Student: The site on holo-[acyl-carrier-protein] synthase spreads across strands and helices, mixing greasy side chains with hydroxyl groups and charges. How does a 91-residue minibinder cover the nonpolar parts while accommodating the polar ones?

The target sequence is: MTIVGMGTDLIEIDRMRQALARRGERLRQRLFTDREIAYCQAKRDPYPHYAARFAAKEAFFKALGSGWRGGLRWNEVEVVRTEMGKPTLALAGRVHQWAEARGIQEGNVQLSLTHSRDYALSTVIIHG

The starting binder is: LKLKNIGKNLDKGGDPEEQIKLLFEENGLDDLSREVLKKAKTEEERTKAVNEKSDEILEQLKKLGIKIGAYYIPPHTSLEEILEEVEKEQQ

Predicted complex (target, then binder):
């Protein structure tokens, strides 16, 4: 077993709430897929869930070792849930192509996300 | 030493997701969150502490003989800067 990369990101939920409130729905759609938005908006308080997903995507870009700077789109990394409710990452578009060129498939990416009242924390491990 | 168990369990065919969960629940990342929140007062300080701790975790994995191919780039530390860049770059 080889761990190819690891990333961790911590974000204050109130910062995410304020940022999304100020910047409108177009930015939300650039950061999150329609499925992620629907999931978050179904919650009584959607912002812990948005924050955890943003942290998950940043943790993923850290785990790749390049960070976001490669022209990779945020909404091409998607937090999805299995039937049992376990979160995983689905990759699309240029993100998928970039990962595939490096031998990284969705099954090689492990995600854990959690939040408290004030913070969201996400960790991604990429393994080979 | 909790990170040592991750490597061994993965080498034995252990579930990587279960190992990540253990890091969150009992072993290191819960401790990291508490220390970061307790000591760091700004988002910049919290991000720096998280990044430094992530580097320590990878170094410990290397010392355990686990192969590490990661390239670290510090993330943007400001949510607002990231959002501004997303608005500019994805029109």
């Amino acid at each position: 077993m080889t761990i190819v990369g690891m990333g961790t990101d911590l974000i204050e939920i109130d910062r995410m709430r304020q940022a999304l409130a100020r910047r409108g729905e177009r930015l939300r759609q650039r950061l999150f897929t329609d499925r992620e938005i629907a999931y978050c908006q179904a919650k009584r308080d959607p912002y812990p869930h948005y924050a955890a997903r943003f942290a998950a995507k940043e943790a993923f870009f850290k785990a790749l070792g390049s960070g976001w700077r490669g022209g990779l789109r945020w909404n091409e990394v998607e937090v999805v849930r299995t039937e049992m409710g376990k979160p995983t990452l689905a990759l699309a578009g240029r993100v998928h192509q970039w990962a595939e060129a490096r031998g990284i498939q969705e099954g090689n990416v492990q995600l854990s996300l959690t939040h408290s009242r004030d913070y969201a924390l996400s960790t991604v491990i990429i393994h080979g | 030493l909790k990170l040592k168990n991750i490597g061994k369990n993965l080498d034995k065919g252990g579930d990587p997701e279960e190992q990540i969960k253990l890091l969150f629940e009992e072993n290191g990342l819960d401790d990291l969150s508490r220390e970061v929140l307790k000591k760091a007062k700004t988002e910049e300080e919290r991000t720096k502490a998280v990044n430094e701790k992530s580097d320590e975790i990878l170094e410990q994995l290397k010392k355990l003989g686990i192969k590490i191919g990661a390239y670290y780039i510090p993330p943007h530390t400001s949510l607002e800067e990231i959002l501004e860049e997303v608005e500019k770059e994805q029109q």

Tutor: That depends on which side chains meet. All the structures and binding outcomes we discuss are computed predictions, not measurements.

Student: The starting binder is the parent sequence until a trial improves on it. What does K67L+E80W do?

Tutor: Predicted affinity decreases. Binder K67, in a loop, lies against target T2 and makes a backbone hydrogen bond with target I3, while E80 in binder helix 4 forms a salt bridge with target R15. The variant cannot be placed reliably. Tryptophan cannot supply that salt bridge, a plausible cost, though either substitution could be responsible.

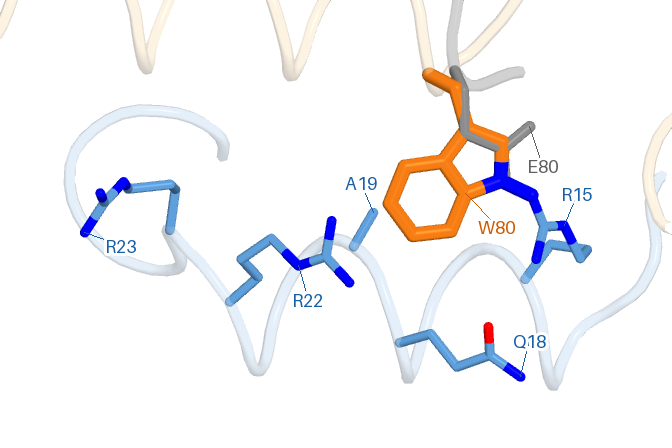
E80W near target R15 and R23, with the old side chain gray, the new one orange and target residues blue. Only one of the repeated predictions is pictured each time, with dashes for its possible hydrogen bonds; some don't hold up in repeat predictions, and the text doesn't count them.

Student: What about E17T+R46K+I66M+P75I?

Tutor: It is a poorer predicted binder. In the parent sequence, binder R46, I66 and P75 rest against target Y119, I3 and K62, respectively, and binder E17 grazes target Q110. Without a dependable structure for the variant, the cause stays open.

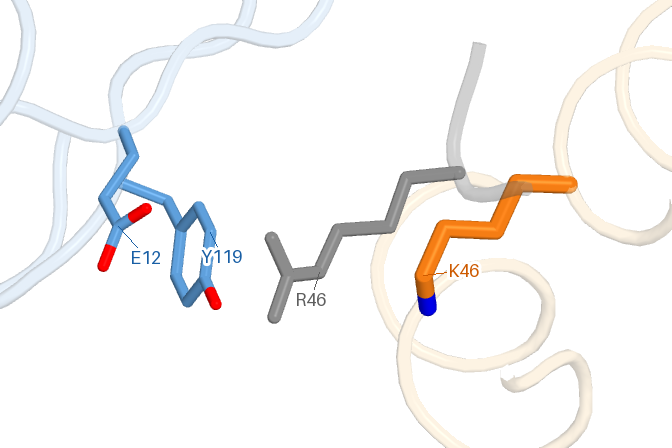
R46K overlaid on the earlier pose, with target E12 and Y119.

Student: And D15N+R46K+I66F+I68V?

Tutor: Predicted binding is about the same, so the parent sequence stays. Binder D15 has no stable partner, and both loop isoleucines touch target I3. Their replacements remain hydrophobic, which may make them tolerable, but their placement is uncertain.

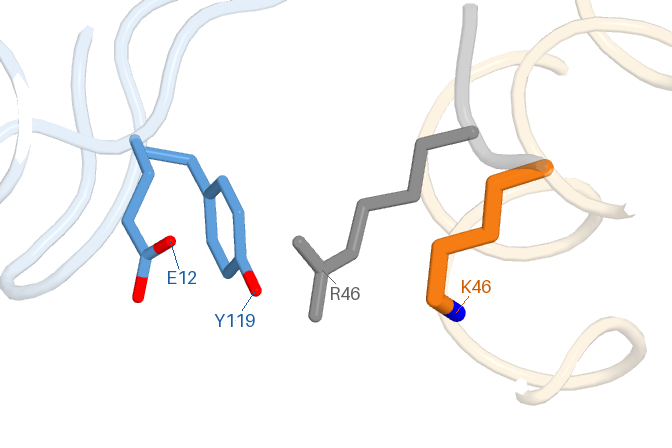
Target E12 and Y119 beside R46K, superimposed on the earlier pose.

Student: How does P16T+E84W fare?

Tutor: It is expected to be a weaker binder. Binder P16 in helix 1 makes no lasting contact, and binder E84 in helix 4 only brushes target R23. Those contacts don't explain the decline, and the variant's position is unresolved.

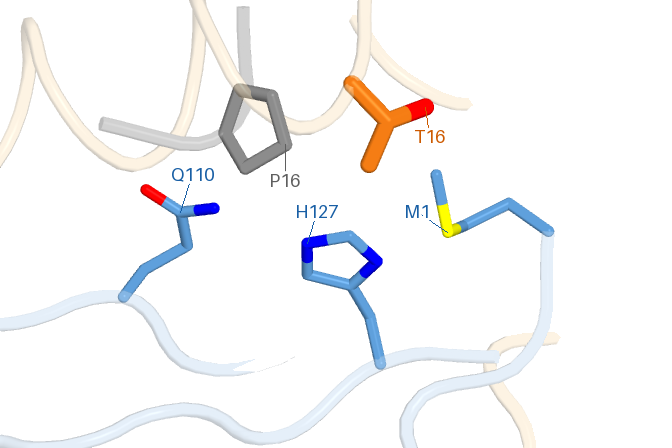
P16T overlaid on the earlier pose, with target M1, Q110 and H127.

Student: What happens with E17L+Y72F+I73V+E84F?

Tutor: Predicted binding is weaker. These positions have little contact to lose: binder Y72, for instance, just reaches target M6 and G65. The substitutions make the binder greasier overall, yet no reliable arrangement emerges to explain the result.

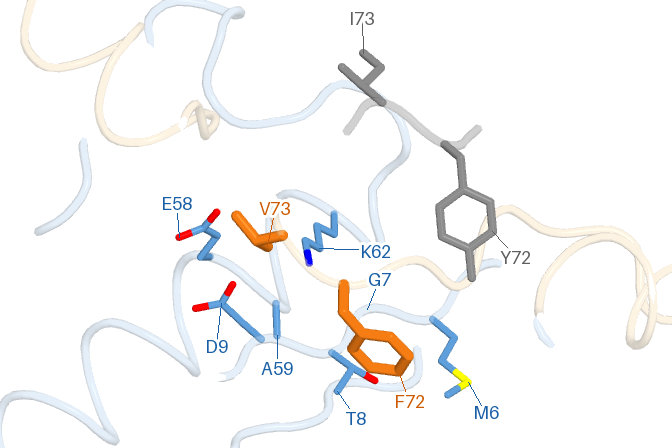
Y72F+I73V overlaid on the earlier pose, with target M6, E58 and K62.

Student: What comes of E17D+I82Y?

Tutor: Predicted affinity decreases. Binder I82 in helix 4 sits against the aromatic rings of target F54 and W74. Tyrosine may be too bulky or polar there, but E17D comes with it, and the new contacts are uncertain.

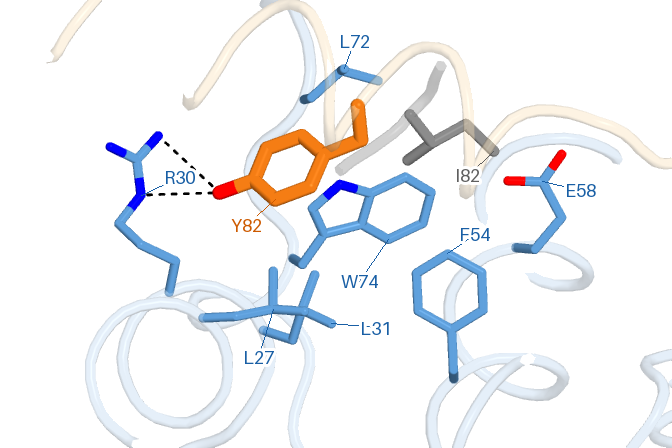
I82Y among target L31, F54, E58 and W74.

Student: How about K53Y+P74V?

Tutor: Predicted affinity increases, and this becomes the parent sequence. Neither original residue has a steady partner. Now Y53 in binder helix 3 lies across target T8, L121 and T123, hydrogen bonding to T123. Tyrosine suits such a mixed surface, offering a ring for packing and a hydroxyl for polar neighbours. In the binder loop, V74 touches target K62 and forms a backbone hydrogen bond to it.

The binder also shifts, gaining a hydrogen bond from its D30 to target S112 and losing the salt bridge from its E43 to target R15. Neither substitution can take sole credit.

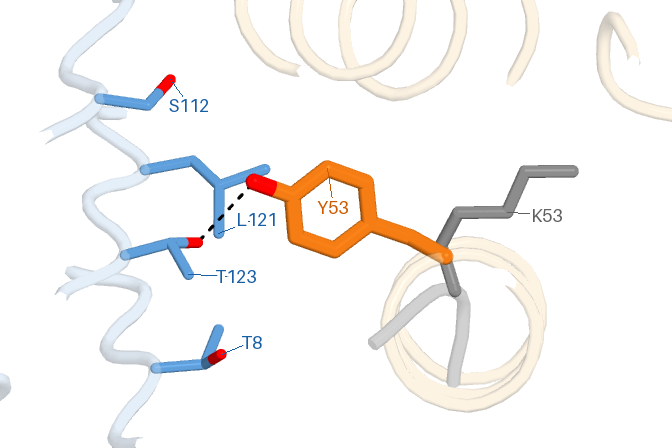
K53Y with target T8, L121 and T123, the old binder overlaid on the new pose.

Student: What does K21L+V36F do on that background?

Tutor: The result is a poorer predicted binder. Binder position 21 skims target Q110 either way. V36 in binder helix 2 contacts target L121, whereas F36 finds no stable partner, and binder R34 and L37 lose target T114. Perhaps the larger ring disturbs how this helix sits.

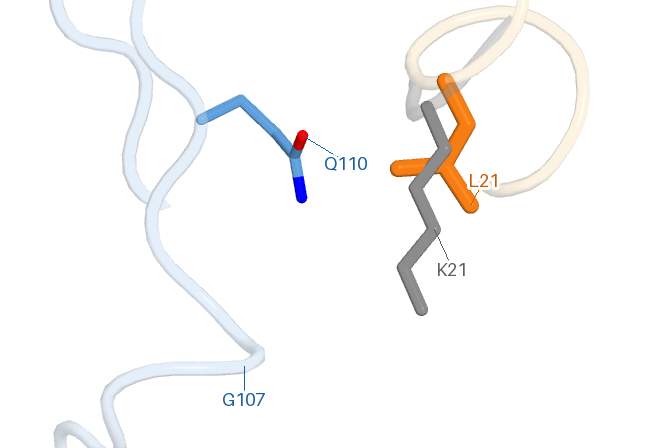
K21L beside target G107 and Q110.

Student: And S54A+T77S?

Tutor: Predicted affinity is essentially unchanged, and neither substitution is kept. Binder S54 lightly touches target M6 and T8, while alanine reaches only M6. Binder loop position 77 stays in marginal contact with target R15 and E58. Trimming such loosely engaged side chains appears to cost little.

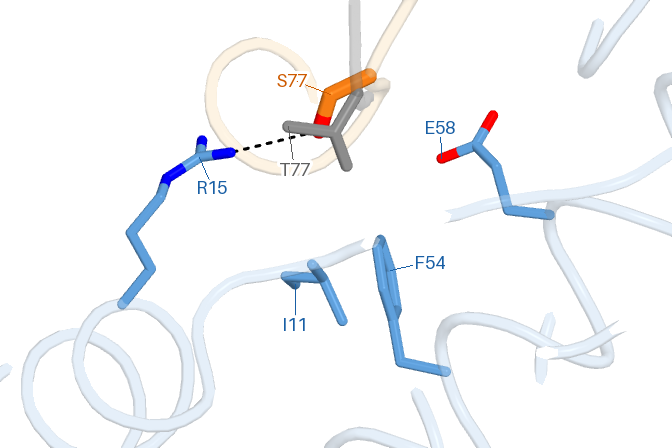
T77S with target I11, R15, F54 and E58.

Student: Where does Y72V+E87Q land?

Tutor: Level with the parent sequence in predicted binding, so it is not carried forward. Binder position 72 gives up packing against target G65. At binder position 87, glutamine trades salt bridges with target R22 and R23 for a hydrogen bond to R23, suggesting that a neutral polar group can serve here.

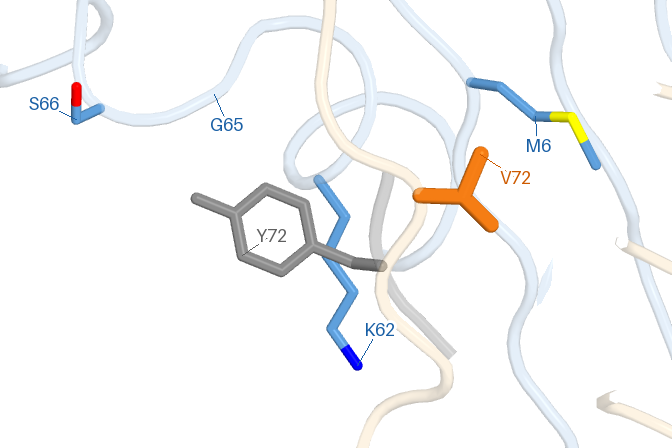
Y72V near target M6, K62 and G65.

Student: What is the outcome for L37A+T77V?

Tutor: It is expected to be a stronger binder and becomes the parent sequence. L37 in binder helix 2 covers target T114, H115, S116, Y119 and L121, while alanine scarcely reaches Y119. However, the binder repositions, and its L29 takes over target T114, H115 and S116, although its D30 loses the hydrogen bond to target S112. The smaller side chain may let the helix settle differently. Binder V77 only grazes target E58, but its contribution cannot be separated out.

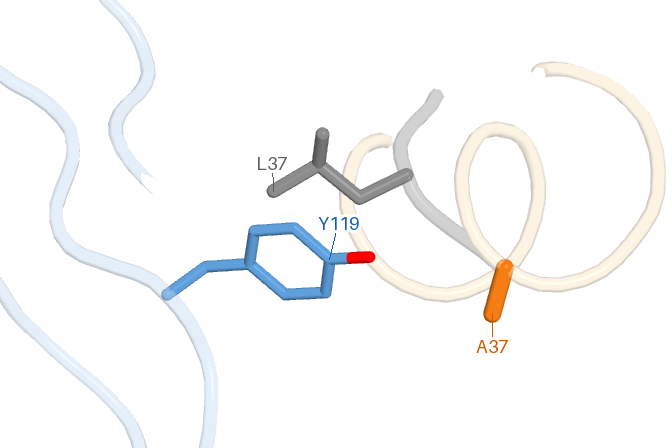
L37A beside target Y119, the old binder overlaid on the new pose.

Student: How does I20T+S33Y+L61R+E85L compare?

Tutor: Predicted binding is far weaker. In the parent sequence, binder I20 meets target M1, Q110 and I125, while binder S33, L61 and E85 meet target Y119, I3 and W68, respectively. The variant has no trustworthy placement. Threonine could weaken nonpolar packing, tyrosine could crowd a serine's space, and arginine would bring charge against an isoleucine, but the trial isolates none of these.

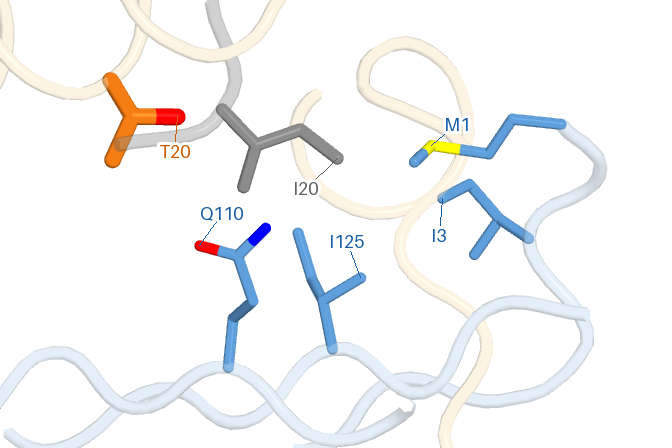
I20T overlaid on the earlier pose, with target M1, I3, Q110 and I125.

Student: What about N27Y+L29I?

Tutor: Predicted affinity decreases. In binder helix 2, N27 touches target T114, but tyrosine has no steady contact. Binder I29 keeps leucine's contacts with target T114 and L121 but loses H115, S116 and Y119. Isoleucine branches closer to the backbone, so shape may matter here even at equal size.

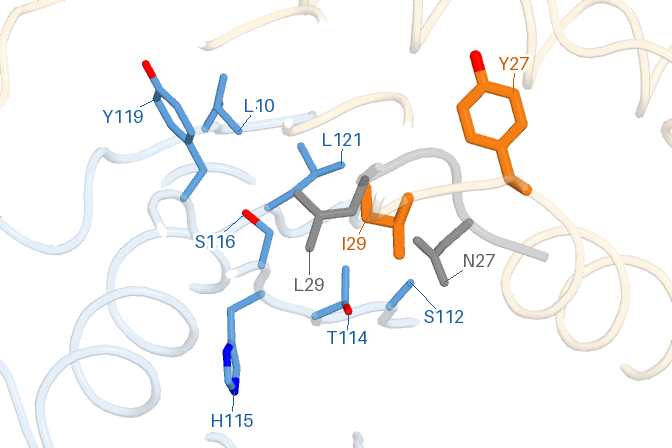
N27Y+L29I with target T114, H115, S116, Y119 and L121.

Student: And I57L+K67L?

Tutor: That is a poorer predicted binder. Binder position 57 still meets target M6. Binder L67 retains the contacts with target T2 and I3, even adding a backbone hydrogen bond to target M1. Binder E89 loses target W68, but the local contacts don't account for the decline.

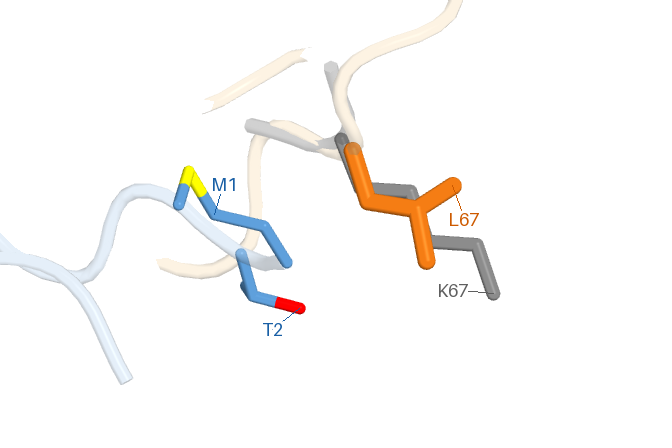
K67L beside target M1 and T2.

Student: What does G69K+L79A do?

Tutor: Predicted binding is weaker. Binder K69 preserves the loop's backbone hydrogen bond with target I3 and adds contact with target T2 and V4. In binder helix 4, L79 spans target R15, M16 and F54, whereas alanine reaches only F54. That lost packing may outweigh the loop's gains.

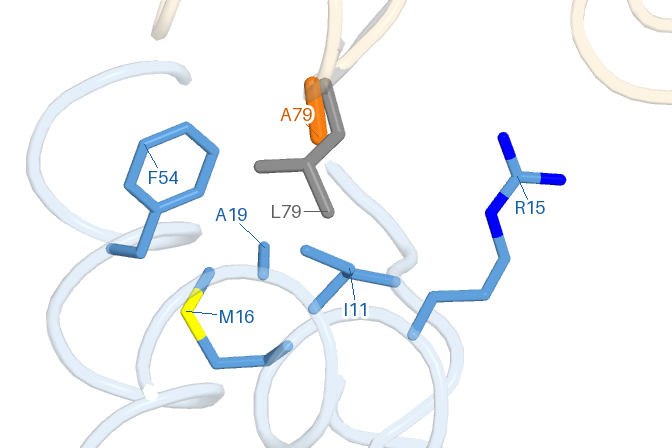
L79A with target R15, M16 and F54.

Student: How does N9K+E17K+Y72Q+E85F fare?

Tutor: Predicted affinity increases greatly, and the substitutions are kept. Binder K17 keeps glutamate's contact with target M1, adding target H127 and a backbone hydrogen bond to target Q110. Binder E85 touches target W68, while F85 lies against both W68 and R69, whose flat groups suit an aromatic partner. Binder position 9 still has no stable contact, and binder Q72 only brushes target K62 and G65.

Elsewhere, binder S33 and R34 gain hydrogen bonds to target Y119, while binder L29 loses target T114 and H115. K17 and F85 are plausible contributors, but neither is tested alone.

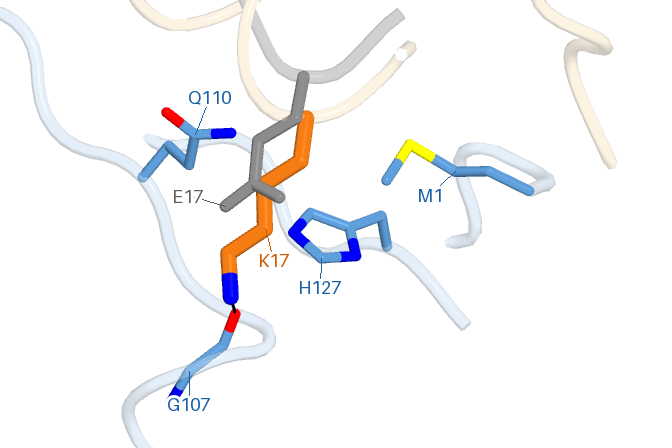
E17K with target M1, Q110 and H127.

Student: Which design is best overall?

Tutor: The one carrying N9K+E17K+L37A+K53Y+Y72Q+P74V+T77V+E85F. It is a far better predicted binder than the start, with a confidently modelled interface.

Its sequence is: LKLKNIGKKLDKGGDPKEQIKLLFEENGLDDLSREVAKKAKTEEERTKAVNEYSDEILEQLKKLGIKIGAYQIVPHVSLEEILEFVEKEQQ

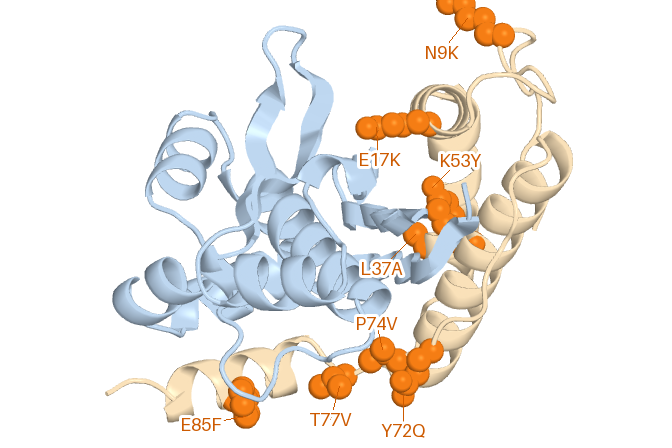
The final complex, with the target pale blue, the binder pale orange and side chains that differ from the start as orange spheres.

Student: So what does this target want from a binder?

Tutor: The predictions favor broad hydrophobic coverage with well-placed polar partners. On the target's strands, that means binder I20 and F24 against target Q110 and I125, an aromatic residue at binder 53 over target T8 and L121, and aliphatic residues at binder 57, 58 and 61 around target M6 and I3. The backbone at binder 67 and 69 pairs with target I3.

On the target's helices, they favor aliphatic residues at binder 79, 82, 83 and 86 covering target M16, L27, L31, F54 and W74, with an aromatic at binder 85 against loop residues W68 and R69 of the target. Binder glutamates 43 and 80 pair with target R15, and glutamates 25 and 81 with target K86 and R69.

Because substitutions come in groups, advice on single positions is inference. The predictions lean toward compact side chains at binder 33, 36 and 37, and against shrinking L79, putting tyrosine at 82, removing the charge at 80, or making 20 and 61 polar.